# Substitutions in a minibinder against an ArsR-type domain

The target was an HTH arsR-type domain-containing protein from Thermoplasmatales.

Target sequence: MVLKDLSSKVNVLFKEIDESLDTVRRHLSIVQTLLKDQPAGIIKISKLTGLAEHKIRYSLRILEKDGIIIPSKEGAMLSPDFIEDKNGIVEESSKIMQKCIELNDEIRKSFTGKK

Starting binder sequence: GVSKEEYNRLFAEAAVRFLKRKYPKFSRKRLAEIVSDLVDQMEEEFEVEEAMEEAEKFIMFDGKDGEEQ

Here is the predicted structure of the unmutated complex.
Amino acid sequence: MVLKDLSSKVNVLFKEIDESLDTVRRHLSIVQTLLKDQPAGIIKISKLTGLAEHKIRYSLRILEKDGIIIPSKEGAMLSPDFIEDKNGIVEESSKIMQKCIELNDEIRKSFTGKK
Amino acid sequence: GVSKEEYNRLFAEAAVRFLKRKYPKFSRKRLAEIVSDLVDQMEEEFEVEEAMEEAEKFIMFDGKDGEEQ
């Protein structure tokens, strides 16, 4: 495996996951705001999170398509179904963490010379 | 054919005009922002009916905060 090829694959792999984590953090900040202050319109969410309105609209559209939020006359609200299964989010997060640990172990084996 | 940029512009102009009639308490400037954000998110070739449904969801997400006064 040539170093140039490995560097290109690592950059592609890490760039996508890094951007995805930023996106997840944005989605989570909106969900956290709704947990405390729903229903909430775009301006209220922007004030509380510091996010630009267009990023909030993007996140709300994605969250609505996944069934996490619903629109209402008073703004955005968390879906009752999502609220009832919120422990499942913690479990899914733990599974993602385990995948990251395994990936890190593979990287360490490849690039530190251990075993 | 019409270019993608011209198609999006024509859609946005028509959408804002329609939405202003249906949601008169929203300013044209606010509706234009909503429609612009939607068009930026939509697939390259979107259906008008689908886009209008999504636009109305964005208006609901604004709630009372999006209305003038």

Every structure described here was modeled, and every binding outcome is a prediction drawn from those models rather than a measurement.

## Helices 2 and 3 along the target's charged face

The first design made the substitutions R30L+M42I+E54D. Binder Arg30 had formed a salt bridge with target Glu53, Met42 had grazed target Arg61, and Glu54 had paired with target Arg61 and Lys65. The calculation strongly disfavored the combination. It gave no reliable placement of the binder, so the loss could not be traced to particular contacts.

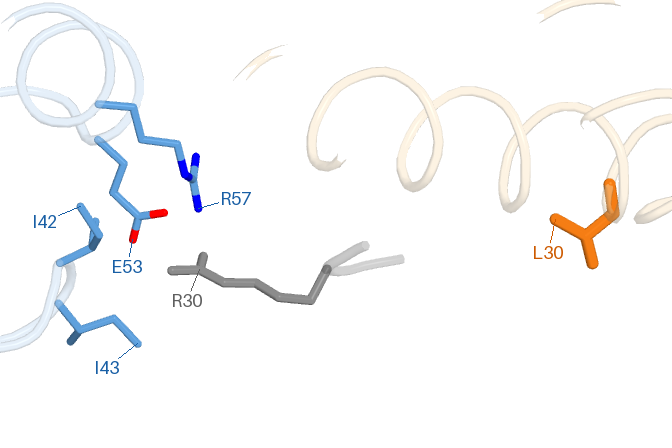
R30L overlaid on the starting pose near target Ile42, Ile43, Glu53 and Arg57, with the old side chain gray, the new one orange and target residues blue. In every panel, a dashed line is a polar contact in that particular model; the text follows the consensus of the predictions, so the two can differ.

Q41D+K64N replaced a helix 2 glutamine resting on target Tyr58 and a loop lysine paired with target Glu74. This design ranked lower than the start. Binder Asp41 still met the tyrosine, but Asn64 only brushed target Lys73. Either the missing salt bridge or an acid against an aromatic ring could have been responsible.

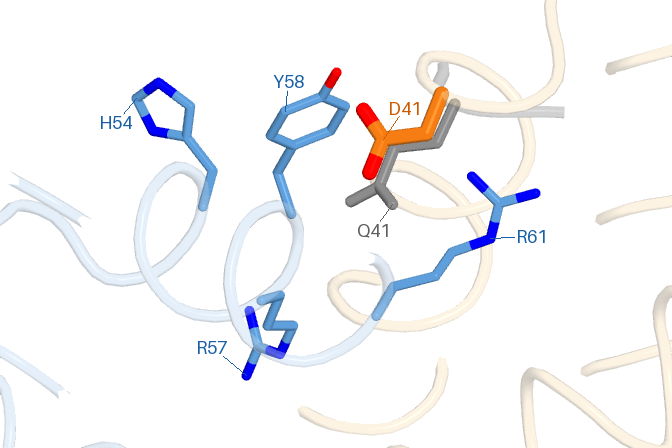
Q41D among target His54, Arg57, Tyr58 and Arg61.

F58M+D62Y altered helix 3, where Phe58 had lain against target Arg57 and Arg61, and Asp62 had touched target Ile42 and paired with Arg57. The result was a predicted gain, and this became the parent sequence. Binder Met58 contacted target Ile42 and Arg57, while Tyr62 covered target Ile42, Ile43 and Arg57 and hydrogen-bonded to Glu53 and Arg57. On helix 2, Glu33 now paired with target Arg57 and Leu38 reached target Arg61. Tyrosine plausibly suited this mix of hydrophobic and charged neighbors, although neither substitution was tested alone.

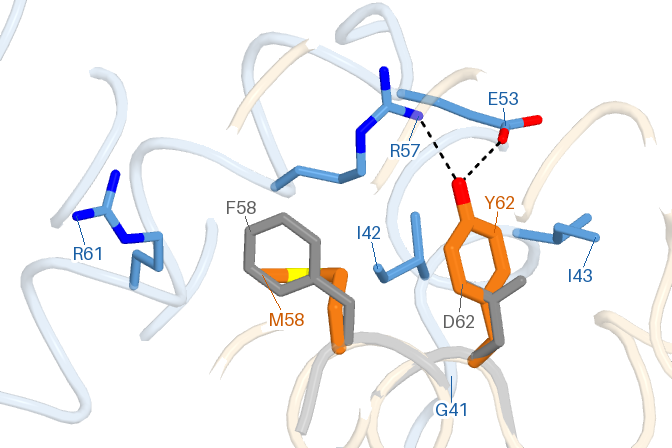
D62Y and F58M with target Gly41, Ile42, Ile43, Glu53, Arg57 and Arg61.

D37E lengthened a helix 2 acid that formed a salt bridge with target Arg57. The ranking was essentially unchanged, and the parent stayed. Glu37 kept the bridge and leaned on the arginine, while binder Tyr62 stopped packing there, suggesting an even trade.

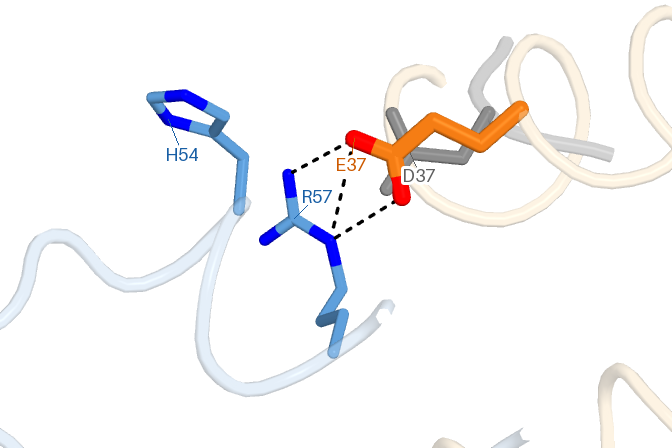
D37E beside target His54 and Arg57.

D37E+K57F repeated that substitution and replaced binder Lys57, which had both packed and paired with target Glu64. A large predicted loss followed. Phe57 touched target Glu64 and Pro71 but offered no charge. Since D37E alone had been neutral, losing the lysine's salt bridge was the likely cause.

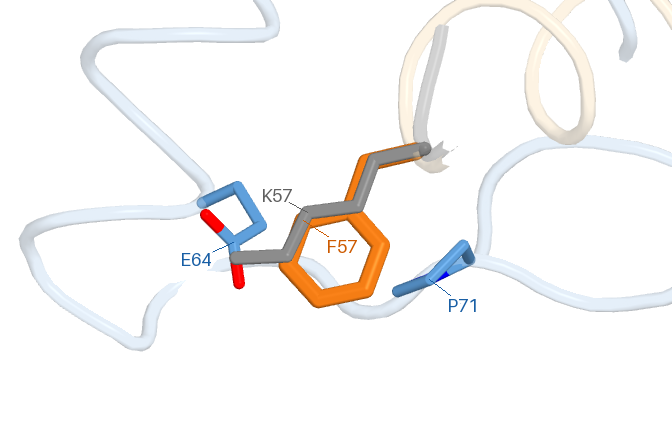
K57F beside target Glu64 and Pro71.

R30K exchanged the helix 2 arginine that touched target Ile43 and paired with Glu53. It was computed to be favorable and was carried forward. Lys30 retained the salt bridge without the isoleucine contact, so that packing seemed dispensable, but the contacts did not explain why lysine was preferred.

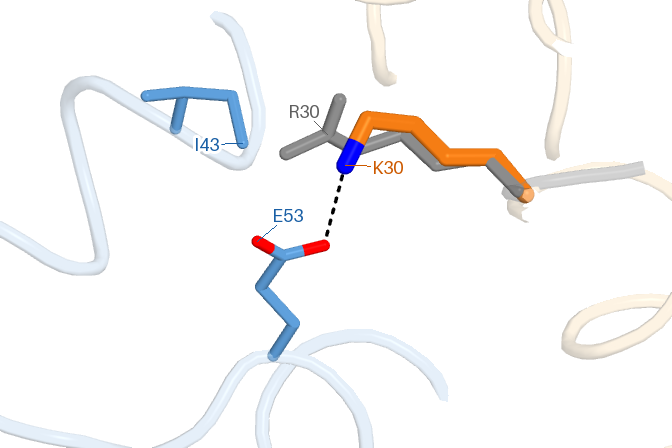
R30K near target Ile43 and Glu53.

Next came Q41W+E54D+K64S. Binder Gln41 had rested on target Tyr58 and hydrogen-bonded to Arg61. Binder Glu54 had paired with target Arg61 and Lys65 while lying near the like-charged Glu64, and the binder's Lys64 by now had no stable partner. The design ranked higher and became the parent sequence. Trp41 spread across target Arg57, Tyr58 and Arg61, Asp54 kept both bridges without the close approach to the target acid, and Ser64 remained free. Broad indole packing and reduced repulsion may both have helped, but their shares could not be separated.

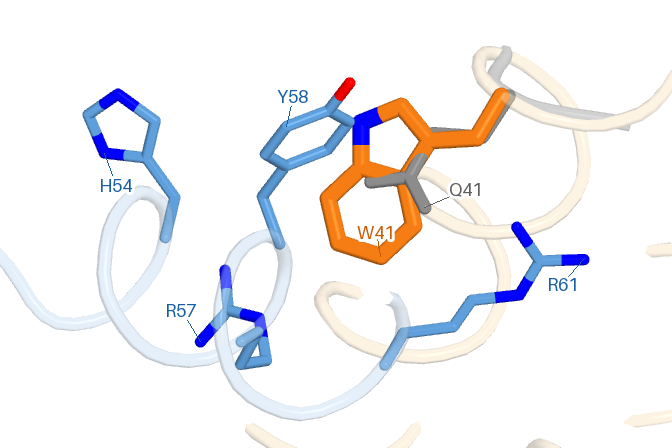
Q41W among target His54, Arg57, Tyr58 and Arg61.

## The polar contacts around target Arg57, Glu64 and Lys65

E33V+I34V+K57V introduced three valines. Binder Glu33 had paired with target Arg57 near Glu53, binder Ile34 had grazed the same arginine, and Lys57 had bridged to target Glu64. This ranked far below the parent. Val33 packed against target Arg57 and Val57 against target Glu64 and Pro71, but both salt bridges were gone. Nonpolar contact again seemed a poor replacement for the lysine's charge, and valine's low helix propensity may have added to the cost.

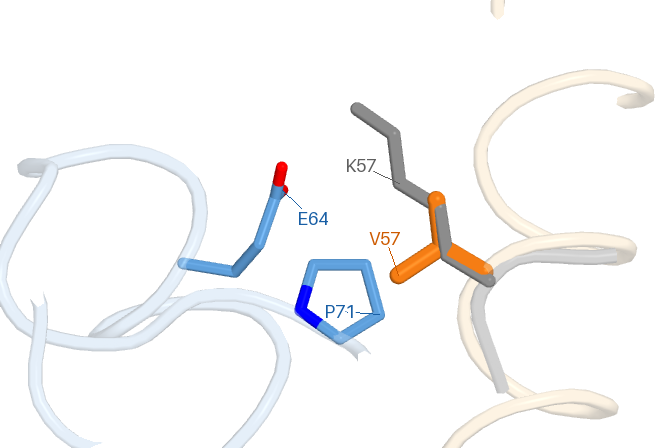
K57V beside target Glu64 and Pro71.

E33D+D65A shortened that same helix 2 acid and trimmed a loop aspartate lying on target Ile43. The calculation was indifferent, and neither substitution was kept. Asp33 scarcely reached target Arg57, while Ala65 maintained the isoleucine contact. Unless opposing effects canceled, neither the bridge from position 33 nor the charge at 65 mattered much.

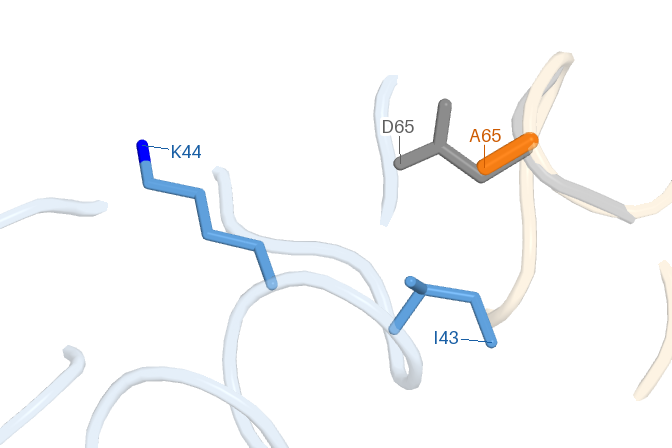
D65A near target Ile43 and Lys44.

E50N neutralized a helix 3 glutamate paired with target Lys65. On its own, it produced a large predicted loss. Asn50 made no lasting contact with the target, which suggested that this salt bridge was important even though binder Asp54 also engaged the lysine.

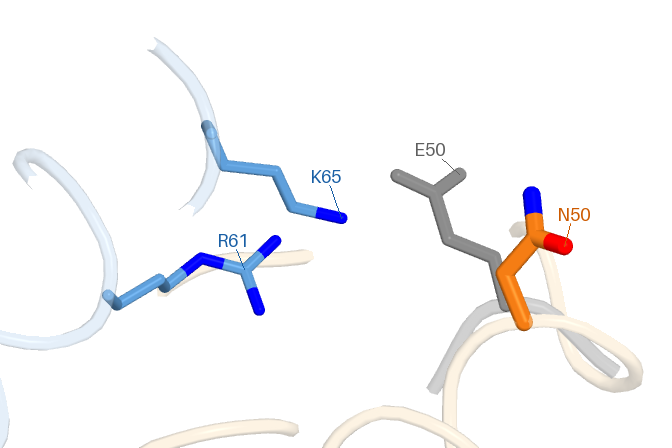
E50N near target Arg61 and Lys65.

## The aromatic contacts at target Ile42, Ile43 and Tyr58

I34V+Y62F shortened the binder isoleucine that grazed target Arg57 and removed the hydroxyl through which Tyr62 bonded to target Glu53 and Arg57. The pair was computed to be strongly unfavorable. Val34 remained marginal, while Phe62 touched target Ile42 and Arg57 but lost the hydrogen bonds and the Ile43 contact. The hydroxyl was the likelier explanation, though I34V was never isolated.

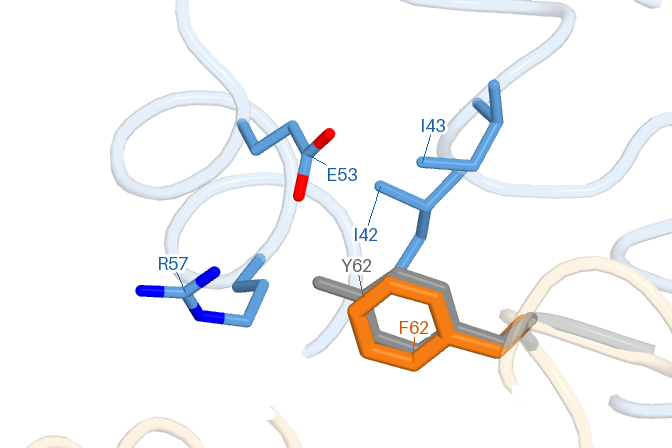
Y62F with target Ile42, Ile43, Glu53 and Arg57.

A14P+W41D+V48E changed two binder positions without steady target contacts, along with the tryptophan spanning target Arg57, Tyr58 and Arg61. The design ranked much lower. Asp41 reached only the tyrosine and formed no bridge with either arginine. Lost packing probably contributed, and a proline in helix 1 may also have strained the binder's fold.

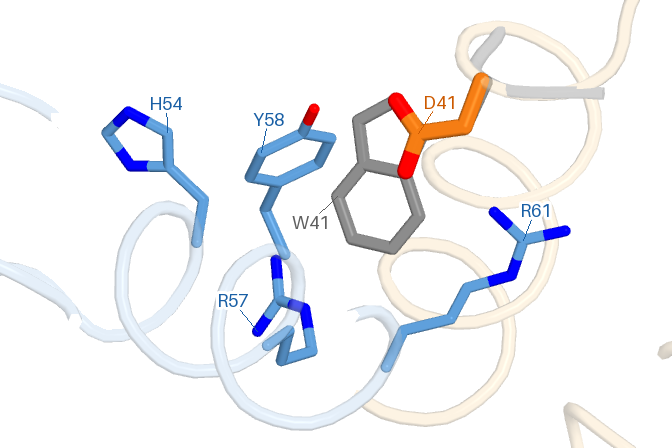
W41D among target His54, Arg57, Tyr58 and Arg61.

Y62H put a smaller polar ring where tyrosine had covered target Ile42 and Ile43 and bonded to Glu53 and Arg57. It was disfavored by the calculation. His62 held on to target Ile42 and Arg57 but missed the other two, and binder Leu38 left target Arg61. Histidine was apparently too short to span the site.

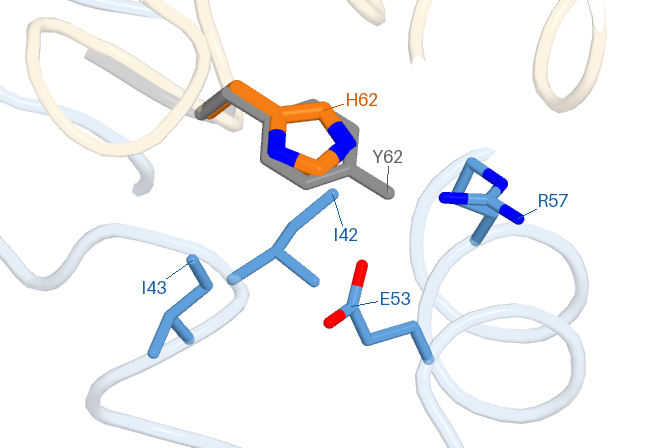
Y62H with target Ile42, Ile43, Glu53 and Arg57.

In D37L+E50K+M58L, the original Asp37 and Met58 had both engaged target Arg57, and Glu50 had paired with target Lys65. The predicted loss was large. No dependable pose emerged, so new contacts could not be read. Reversing the charge opposite a target lysine was a plausible cause, consistent with E50N, but the leucines could also have contributed.

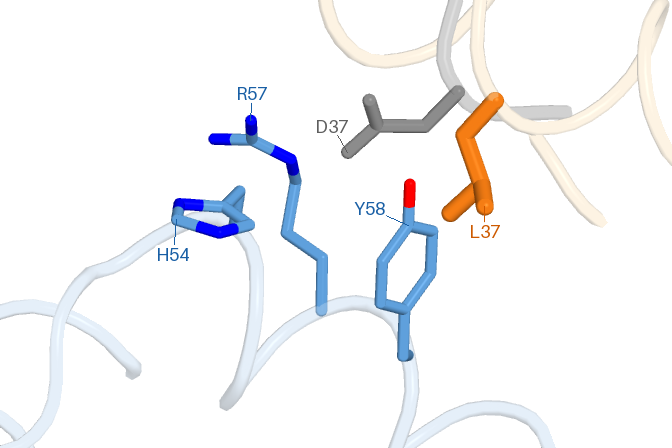
D37L near target His54, Arg57 and Tyr58.

## The hydrophobic site around target Pro71 and its flanks

F61V replaced the helix 3 phenylalanine nestled among target Ile42, Leu60, Glu64, Ile69, Pro71 and Ala76, whose backbone hydrogen-bonded to that of Ile42. The calculation heavily disfavored it. Val61 retained only the proline contact, the binder shifted, and its Glu50 parted from target Lys65. The ring therefore seemed to anchor the whole pose.

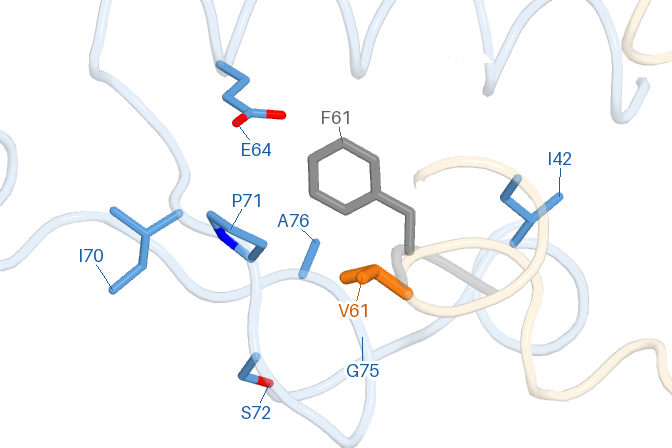
F61V with target Ile42, Glu64, Ile70, Pro71, Ser72, Gly75 and Ala76.

M58F+M60W enlarged two binder methionines, the first lying on target Arg57 and the second on target Pro71 and Ser72. This design ranked lower. Phe58 added target Arg61 and Trp60 added target Lys73, but binder Leu38 lost its contact with that arginine, and binder Lys57 came near the like-charged target Lys65. The extra bulk may have disturbed its neighbors.

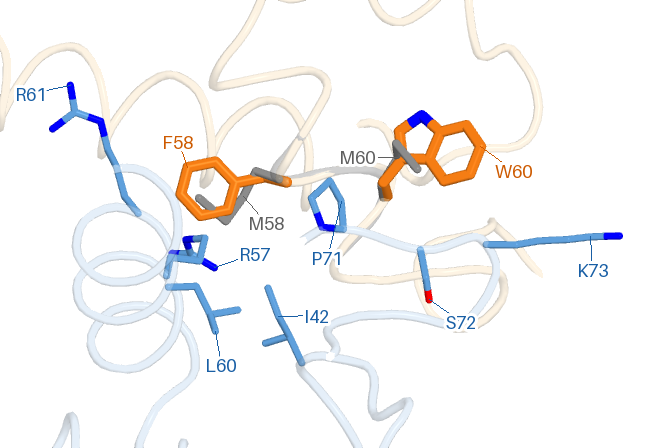
M60W and M58F with target Ile42, Arg57, Leu60, Arg61, Pro71, Ser72 and Lys73.

M60L changed only the methionine over target Pro71 and Ser72. There was no appreciable predicted gain or loss, and methionine stayed. The new leucine touched just the proline, implying that the serine contact added little.

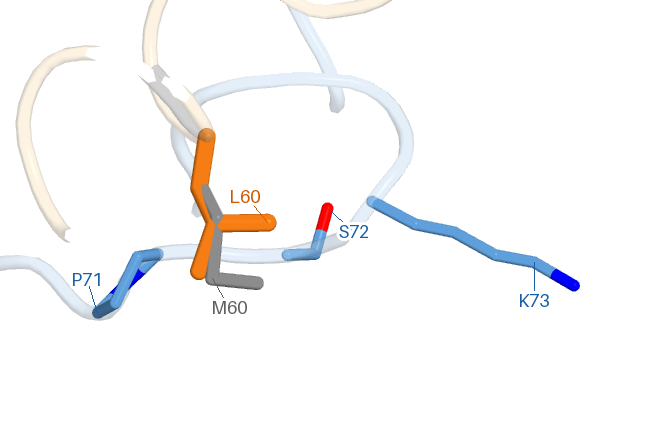
M60L beside target Pro71, Ser72 and Lys73.

W41Y+D54F+F61M replaced the tryptophan across target Arg57, Tyr58 and Arg61, the aspartate paired with target Arg61 and Lys65, and the phenylalanine in the hydrophobic site. Together they were computed to be unfavorable. Tyr41 no longer reached target Arg57, Phe54 merely packed against target Arg61, and binder Glu50 also lost its bridge. Met61 preserved the backbone hydrogen bond and much of the packing, perhaps explaining why the loss was milder than with valine.

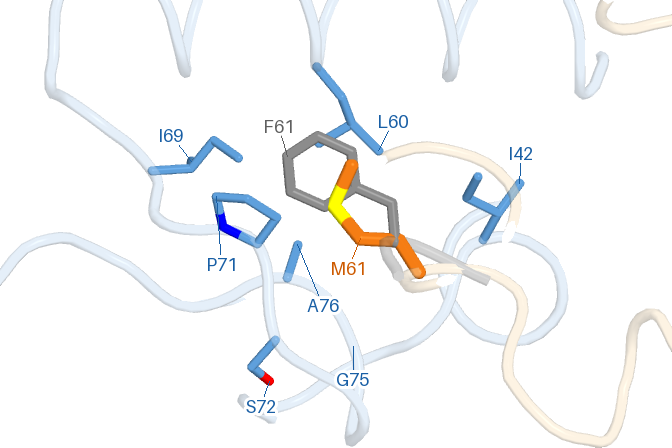
F61M with target Ile42, Leu60, Ile69, Pro71, Ser72, Gly75 and Ala76.

W41N+D65W exchanged the same helix 2 tryptophan and the loop aspartate on target Ile43. It ranked far lower than the parent sequence. Asn41 found no steady partner and binder Leu38 lost target Arg61, while Trp65 simply kept the isoleucine contact. As with W41D, removing the broad ring from position 41 was the probable cost.

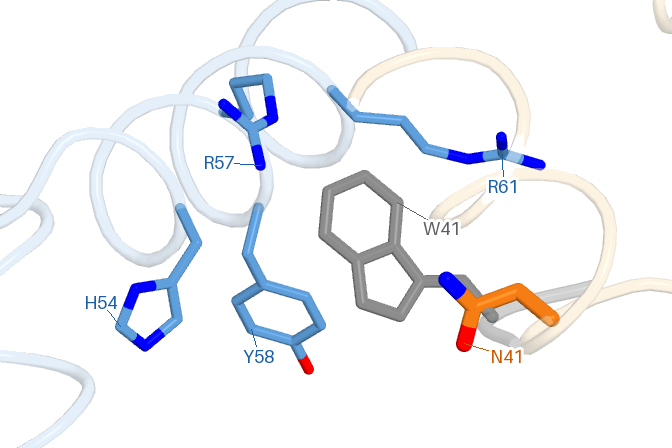
W41N among target His54, Arg57, Tyr58 and Arg61.

## The whole interface

The best design carried R30K+Q41W+E54D+F58M+D62Y+K64S. It ranked far higher than the start, and its interface was modeled with confidence.

Final binder sequence: GVSKEEYNRLFAEAAVRFLKRKYPKFSRKKLAEIVSDLVDWMEEEFEVEEAMEDAEKMIMFYGSDGEEQ

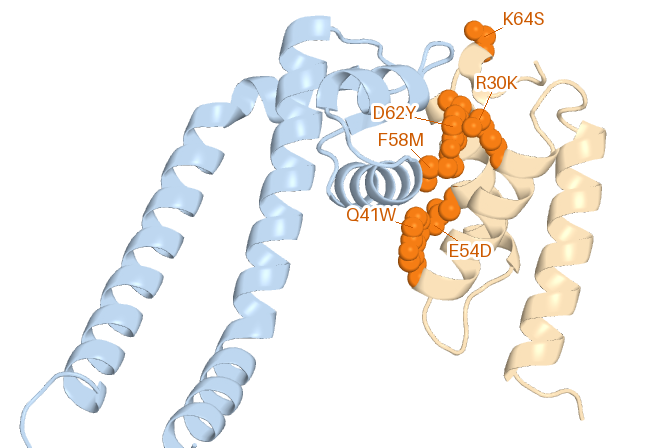
The final complex, with the target pale blue, the binder pale orange and the side chains that differ from the start as orange spheres.

The predictions favored a binder built around three aromatic residues. Phe61 filled the hydrophobic site bounded by target Ile42, Leu60, Ile69, Pro71 and Ala76. Tyr62 supplied a ring for target Ile42 and Ile43 and a hydroxyl for Glu53 and Arg57. Trp41 laid a broad face across target Tyr58 and the neighboring arginines. Single substitutions supported the first two, whereas the case for tryptophan rested on combinations.

Around these, the calculation favored complementary charges: lysine at binder position 30 for target Glu53, lysine at 57 for target Glu64, and glutamate at 50 for target Lys65. The best design also kept acids at 54, facing target Arg61 and Lys65, and at 37, facing target Arg57, with a flexible methionine at 58. There was latitude for glutamate at 37, leucine at 60, and aspartate at 33 together with alanine at 65.

Designs were disfavored when they shrank the aromatic residues, removed the tyrosine hydroxyl, gave up the charge at binder position 50 or 57, or enlarged 58 and 60 together. Touching more of the target did not in itself improve predicted binding, particularly when the added contact came at the expense of a salt bridge.